Side-chain variation in a minibinder against a brown widow spider protein

The site on alpha-latrotoxin associated low molecular weight protein 2 from Latrodectus geometricus posed a problem of mixed chemistry. Its helices and loops placed aliphatic and aromatic side chains beside carboxylates and amides, so a binder had to cover nonpolar surface while leaving polar groups a partner or access to water. Variants of an 83-residue minibinder were compared at this site. All structures and binding outcomes were computed, with no affinity measurements behind them.

Target sequence: EDTLDPAEYGCPSDVDMAELTEKNEVCLRCEDFHKEGVAFTLCKTNCFTTEYYKNCVKDLEEAGKETEE

Starting binder: SSLLARRALELRVRTAETASPRIQNRQWAFFRRLRAARDAGGPSLDETDDDIAFEFLQDLLRIAEEEGNTEVARGAREVFALR

A model of the two together, with the target as the first chain:
């Protein structure tokens, strides 16, 4: 299954699929970072418009700064 | 991991679509506290996670009642009943 289903993310059917794919990858990295499957589920909620997604991005950015060297 | 911490995490999924930003941020702080406890070299998600989950659920119930969010409040009470 190569195609993401916008409905599973709470997104409208005409969402930009490239944007959906990029944000889905962010949520998958967030799940891996926290080692909890619930992190992905929360991150993708309401088409990535919640504080869950924003906090995922923040957590990953902070981790990246600490490891970029 | 402990049953209470696991149920508290599952509650966030059931109520994610109705949770206010205030509740959402408190749920995420719970994630961070659980991870910090594991990283500190303590036991797994057992006894320490129960204490963290209990504190979180009390805070969640208080906020949900203040906001009139009956779905989140009911869910928190259900998880308390399982402890």
């Amino acid at each position: 299954e190569d195609t993401l289903d916008p409905a599973e993310y709470g997104c409208p059917s005409d969402v930009d699929m490239a944007e959906l794919t990029e944000k889905n990858e962010v949520c998958l990295r967030c799940e891996d970072f926290h080692k909890e499957g619930v992190a992905f589920t929360l991150c993708k909620t309401n088409c990535f418009t919640t504080e869950y997604y924003k906090n995922c991005v923040k957590d990953l950015e902070e981790a990246g700064k600490e490891t970029e060297e | 991991s402990s049953l209470l911490a696991r149920r508290a995490l599952e509650l966030r999924v059931r109520t994610a679509e109705t949770a206010s930003p205030r509740i959402q941020n408190r749920q995420w702080a719970f994630f961070r506290r659980l991870r910090a406890a594991r990283d500190a070299g303590g036991p797994s998600l057992d006894e320490t996670d129960d204490d963290i989950a209990f504190e979180f659920l009390q805070d969640l119930l208080r906020i949900a009642e203040e906001e009139g969010n009956t779905e989140v409040a009911r869910g928190a009470r259900e998880v308390f009943a399982l402890r």

From the binder's first helix, R12 and V13 lay against target V38, T41 and L42. On its second helix, Q24, N25 and Q27 met the target between T50 and N55, while W28 touched target C30, A39, Y52, N55 and C56 and hydrogen-bonded to D59. Binder F31, R32, R35 and R38 continued this face. Each candidate carried binder mutations made on the reference, meaning the best design up to that point, initially the starting binder.

Carrying F31L, the modeled complex appeared more stable than the reference. In the second helix, phenylalanine had contacted target E36, V38, A39 and L42, whereas leucine kept only E36 and A39. Binder R38 also lost its hydrogen bond to the backbone of target H34. These losses did not explain the gain, although a smaller hydrophobic side chain may have fitted with less strain. This candidate became the reference.

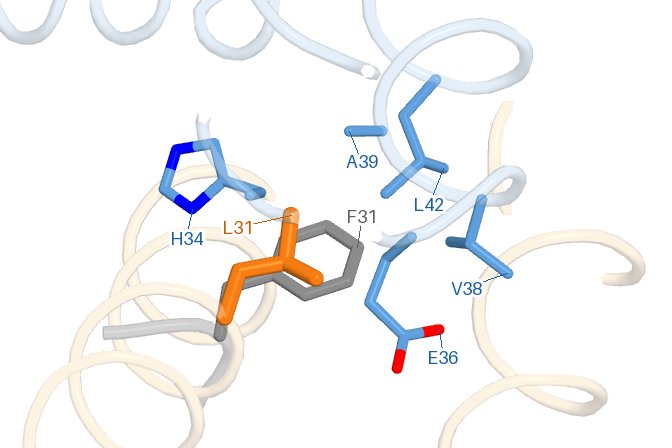
F31L beside target H34, E36, V38, A39 and L42, with the old side chain in gray, the new one in orange and target residues in blue. Only one of the repeated predictions is pictured each time, with dashes for its possible hydrogen bonds; the text goes by what most predictions agree on, which may be fewer bonds.

Q24Y likely disfavored complex formation, and by a large margin. The glutamine, early in the second helix, had rested against target T50, E51 and Y52 and hydrogen-bonded to the E51 backbone. The tyrosine variant could not be placed reliably, so its contacts were unknown. A rigid ring may have been too bulky for a space that suited a slender amide. The reference was retained.

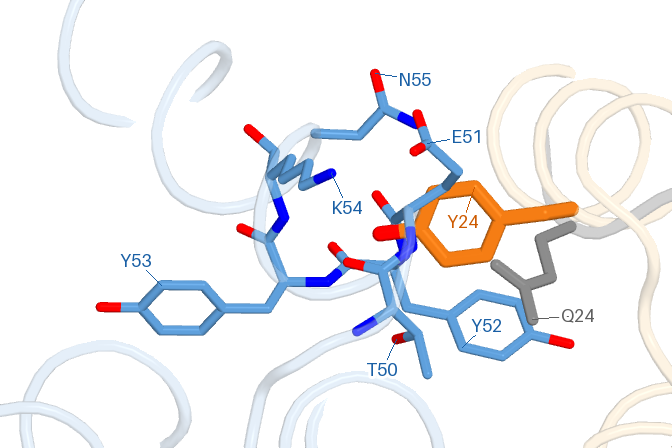
Q24Y laid onto the earlier design's pose, with target T50, E51, Y52, Y53, K54 and N55.

The S44G/Q58M variant was expected to bind about as tightly as the reference. Neither binder position 44, in a loop, nor 58, in the third helix, made lasting contact with the target before or after mutation. A salt bridge appeared between binder R6 and target E36 without evident benefit, and the pair was not carried forward.

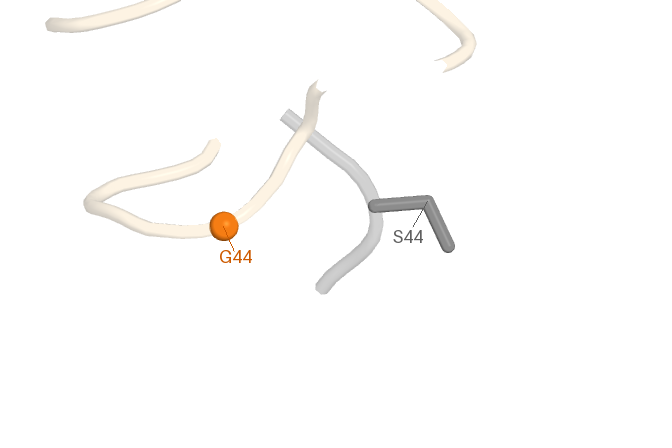
S44G, with the old binder laid onto the new pose and no target residue near enough to draw.

When Q24V was modeled, it appeared to impair binding severely. No trustworthy arrangement emerged to replace glutamine's contacts with target T50, E51 and Y52. Valine is short, branches close to the backbone and has no side-chain hydrogen-bond donor, so it plausibly could neither span the gap nor satisfy the target E51 backbone. Q24 stayed.

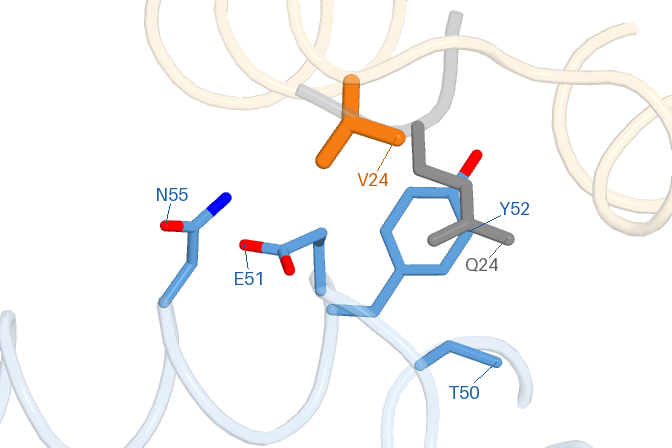
Q24V with target T50, E51, Y52 and N55.

V13L left the design a roughly equal binder in the prediction. Both side chains lay against target V38 and T41 from the first helix, suggesting that this patch accepted an extra carbon without rewarding it. The reference kept valine.

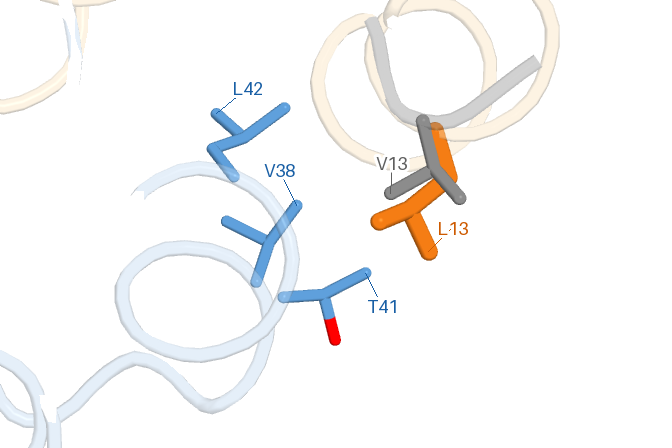
V13L with target V38, T41 and L42.

With Q24T/W28M, the computed complex appeared far less stable than the reference, and its geometry was uncertain. Besides replacing the glutamine that bonded to target E51, this candidate removed an indole that had contacted target C30, A39, L42, Y52, N55 and C56 and hydrogen-bonded to D59. Threonine shares valine's short, branched shape, and methionine lacks tryptophan's broad face and ring NH. Either mutation or both could have been responsible, and neither was kept.

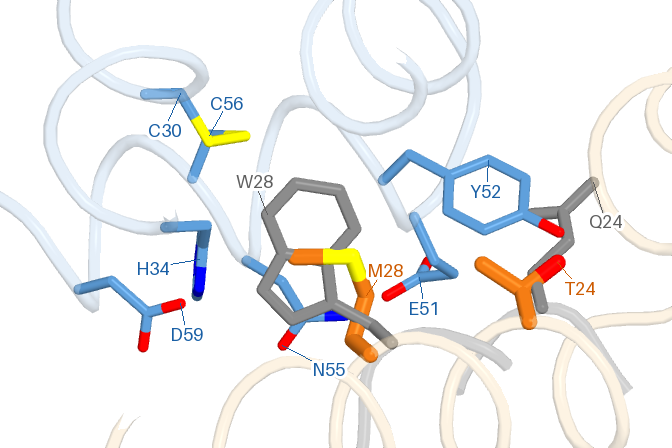
Q24T/W28M with target C30, H34, E51, Y52, N55, C56 and D59.

R26N/D39R was predicted to favor complex formation. Neither second-helix position consistently touched the target in either form. Elsewhere, binder E17 gained a backbone hydrogen bond to target N46, and binder R35 gained contact with target H34. The effect may have been indirect, through helix positioning or charge distribution, and could not be assigned to either mutation alone. Both joined F31L in the reference.

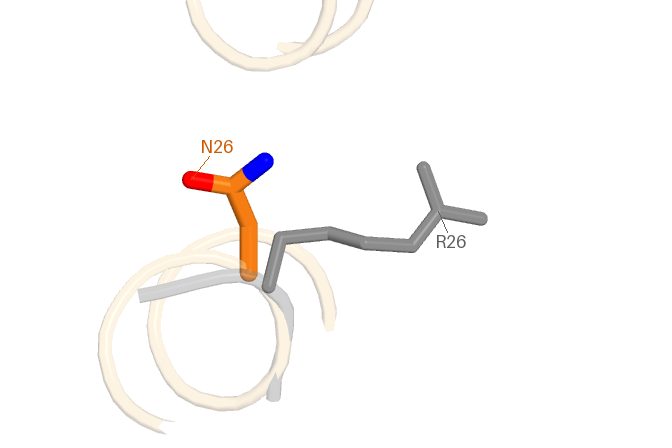
R26N, with no target residue near enough to draw.

The R12D variant was expected to bind much more tightly than the reference. Arginine in the first helix had by now only grazed target L42. Aspartate settled against that residue, and binder L9 gained contact with target E36. Because leucine offers a carboxylate no charge partner, the shorter side chain may simply have let the helix seat better. R12D was carried forward.

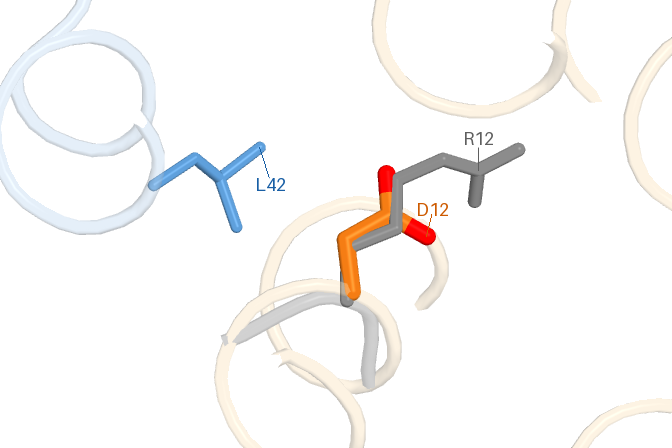
R12D with target L42.

Modeled next, A16F appeared to leave binding essentially unaffected. Phenylalanine met target T45 and Y52 from the first helix, as alanine had. Binder L31 gained contact with target H34, but binder L9, D12 and E17 lost their respective interactions with target E36, L42 and N46. The ring seemed to be accommodated at its neighbors' expense, and it was not adopted.

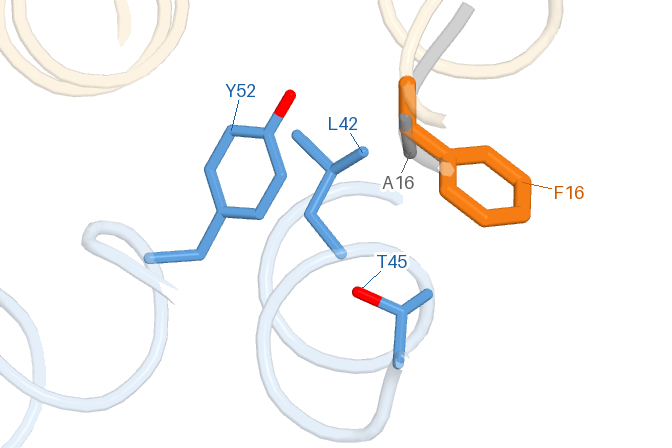
A16F with target L42, T45 and Y52.

E17L left predicted binding about as strong as before. The loop glutamate had formed a backbone hydrogen bond to target N46, whereas leucine only brushed T45 and N46. Binder L9 also lost contact with target E36, and binder W28 with target L42. These interactions were apparently dispensable here, and the reference stood.

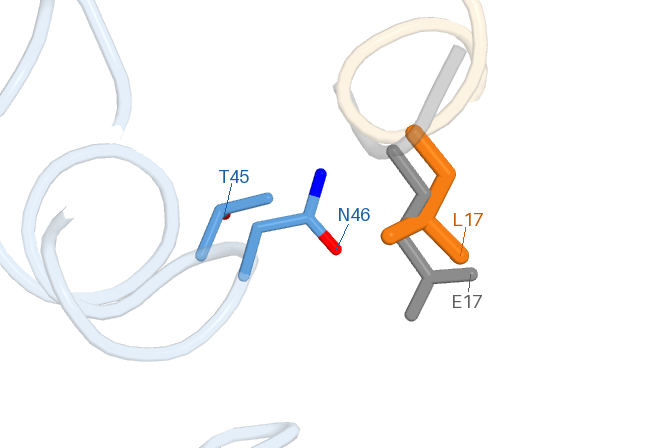
E17L with target T45 and N46.

Carrying Q27M, the modeled complex appeared about as stable as the reference. The second-helix glutamine had both touched and hydrogen-bonded to target Y52, while methionine lay against Y52 and L42. Binder A16 gained a backbone hydrogen bond to target Y52 and binder E17 reached target T45, but binder D12 lost target L42. The gains may have balanced the losses, and glutamine was retained.

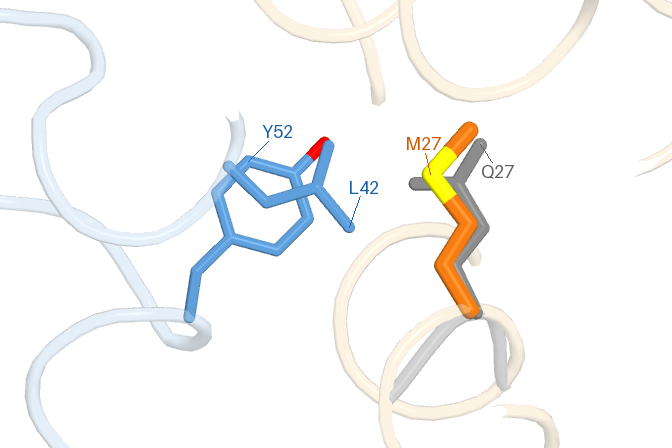
Q27M with target L42 and Y52.

V13D likely left complex formation unaffected. Aspartate kept valine's contact with target T41 but not with V38, and binder L31 gained contact with target H34. Together with the leucine variant, this suggested that position 13 did not depend on a hydrophobic side chain. The mutation was set aside.

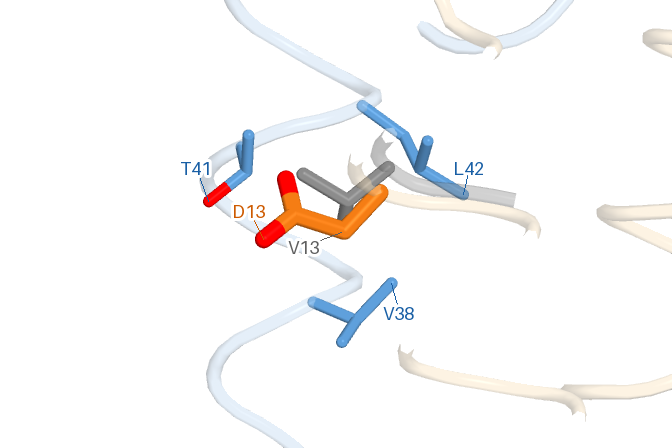
V13D with target V38, T41 and L42.

The Q24R variant was expected to bind about as tightly as the reference. Arginine preserved the contacts with target T50, E51 and Y52 and exchanged the hydrogen bond to the E51 backbone for a salt bridge with its side chain. Unlike tyrosine, valine and threonine, both glutamine and arginine carry a hydrogen-bond donor on a long, flexible stem, which may be what this position required. The reference kept Q24.

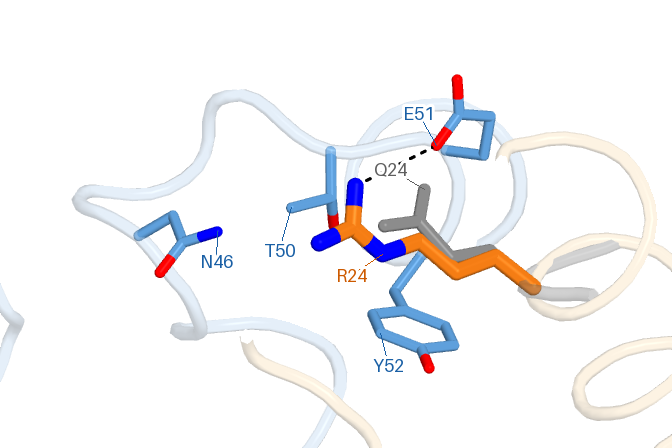
Q24R with target N46, T50, E51 and Y52.

In the model, P21R appeared to make little difference to binding. Proline at the start of the second helix had only skimmed target E51. Arginine made fuller contact but formed no salt bridge, and binder L9 lost contact with target E36. The mutation was not kept.

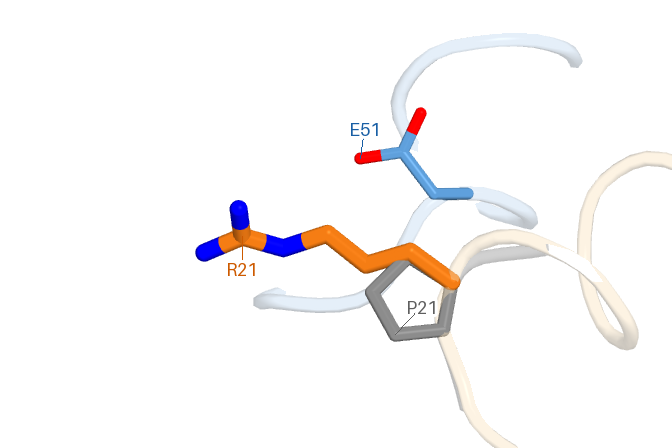
P21R with target E51.

E17K left the design a comparably good binder by prediction. Lysine retained the backbone hydrogen bond to target N46, consistent with a main-chain interaction indifferent to side-chain charge. The reference was unchanged.

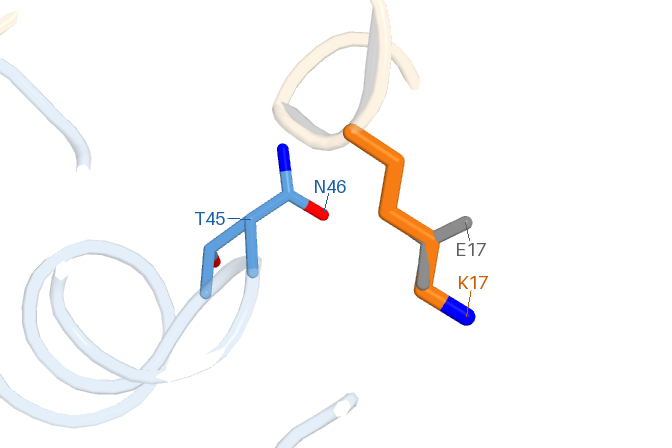
E17K with target T45 and N46.

With R38E, the computed complex appeared about as stable as the reference. Although this second-helix arginine had formed a salt bridge with target E36 in the starting design, in the reference it lay only at the fringe of target H34, K35 and E36. Glutamate made no persistent contact, so there was probably little to lose. R38 remained.

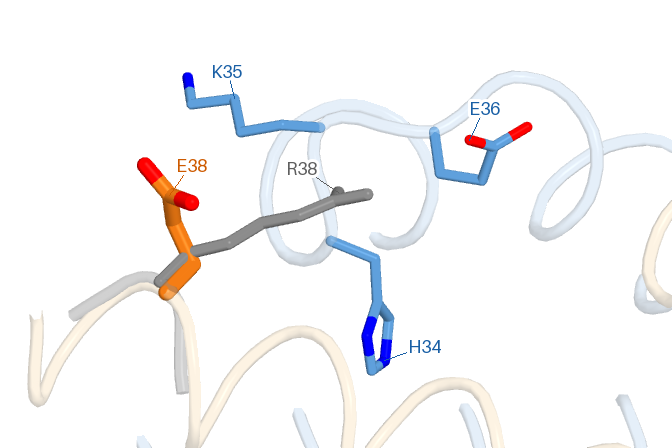
R38E with target H34, K35 and E36.

P21H likely had little effect on complex formation. Histidine rested more fully against target E51 than proline had, and binder E17 gained contact with target T45. As with arginine at this position, added contact brought no clear advantage, and the mutation was not adopted.

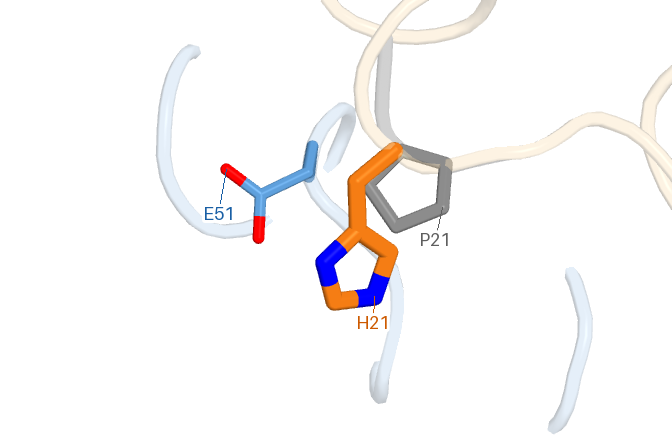
P21H with target E51.

The best design overall carried R12D/R26N/F31L/D39R. It was predicted to bind far better than the starting binder, and its interface was modeled with confidence.

Final binder: SSLLARRALELDVRTAETASPRIQNNQWAFLRRLRAARRAGGPSLDETDDDIAFEFLQDLLRIAEEEGNTEVARGAREVFALR

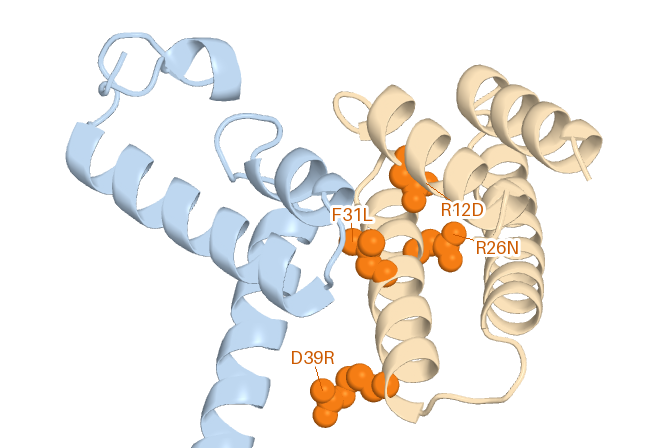
The whole final complex, with the target in pale blue, the binder in pale orange and the side chains that differ from the start as orange spheres.

Against this target, the predictions favored an interface carried by the binder's second helix. W28 spread across the surface around target A39, L42 and Y52 and bonded to D59, although it was never mutated alone. Binder position 24 was best served by a long, flexible hydrogen-bond donor, glutamine or arginine, beside target E51. Position 31 favored leucine over phenylalanine, and position 27 accepted glutamine or methionine against target Y52. Binder N25, R32 and R35, which were not varied, supplied polar links to target N55, D59 and the F33 backbone.

On the binder's first helix, the predictions strongly favored aspartate over arginine at position 12, beside target L42, and away from the interface they favored N26 and R39 as a pair. Binder positions 13, 16, 17, 21 and 38 tolerated the substitutions tried without benefiting, so extra bulk, contact or positive charge was no dependable route to tighter predicted binding, even on this acidic target. The changes to avoid were tyrosine or valine at position 24 and the combination Q24T/W28M.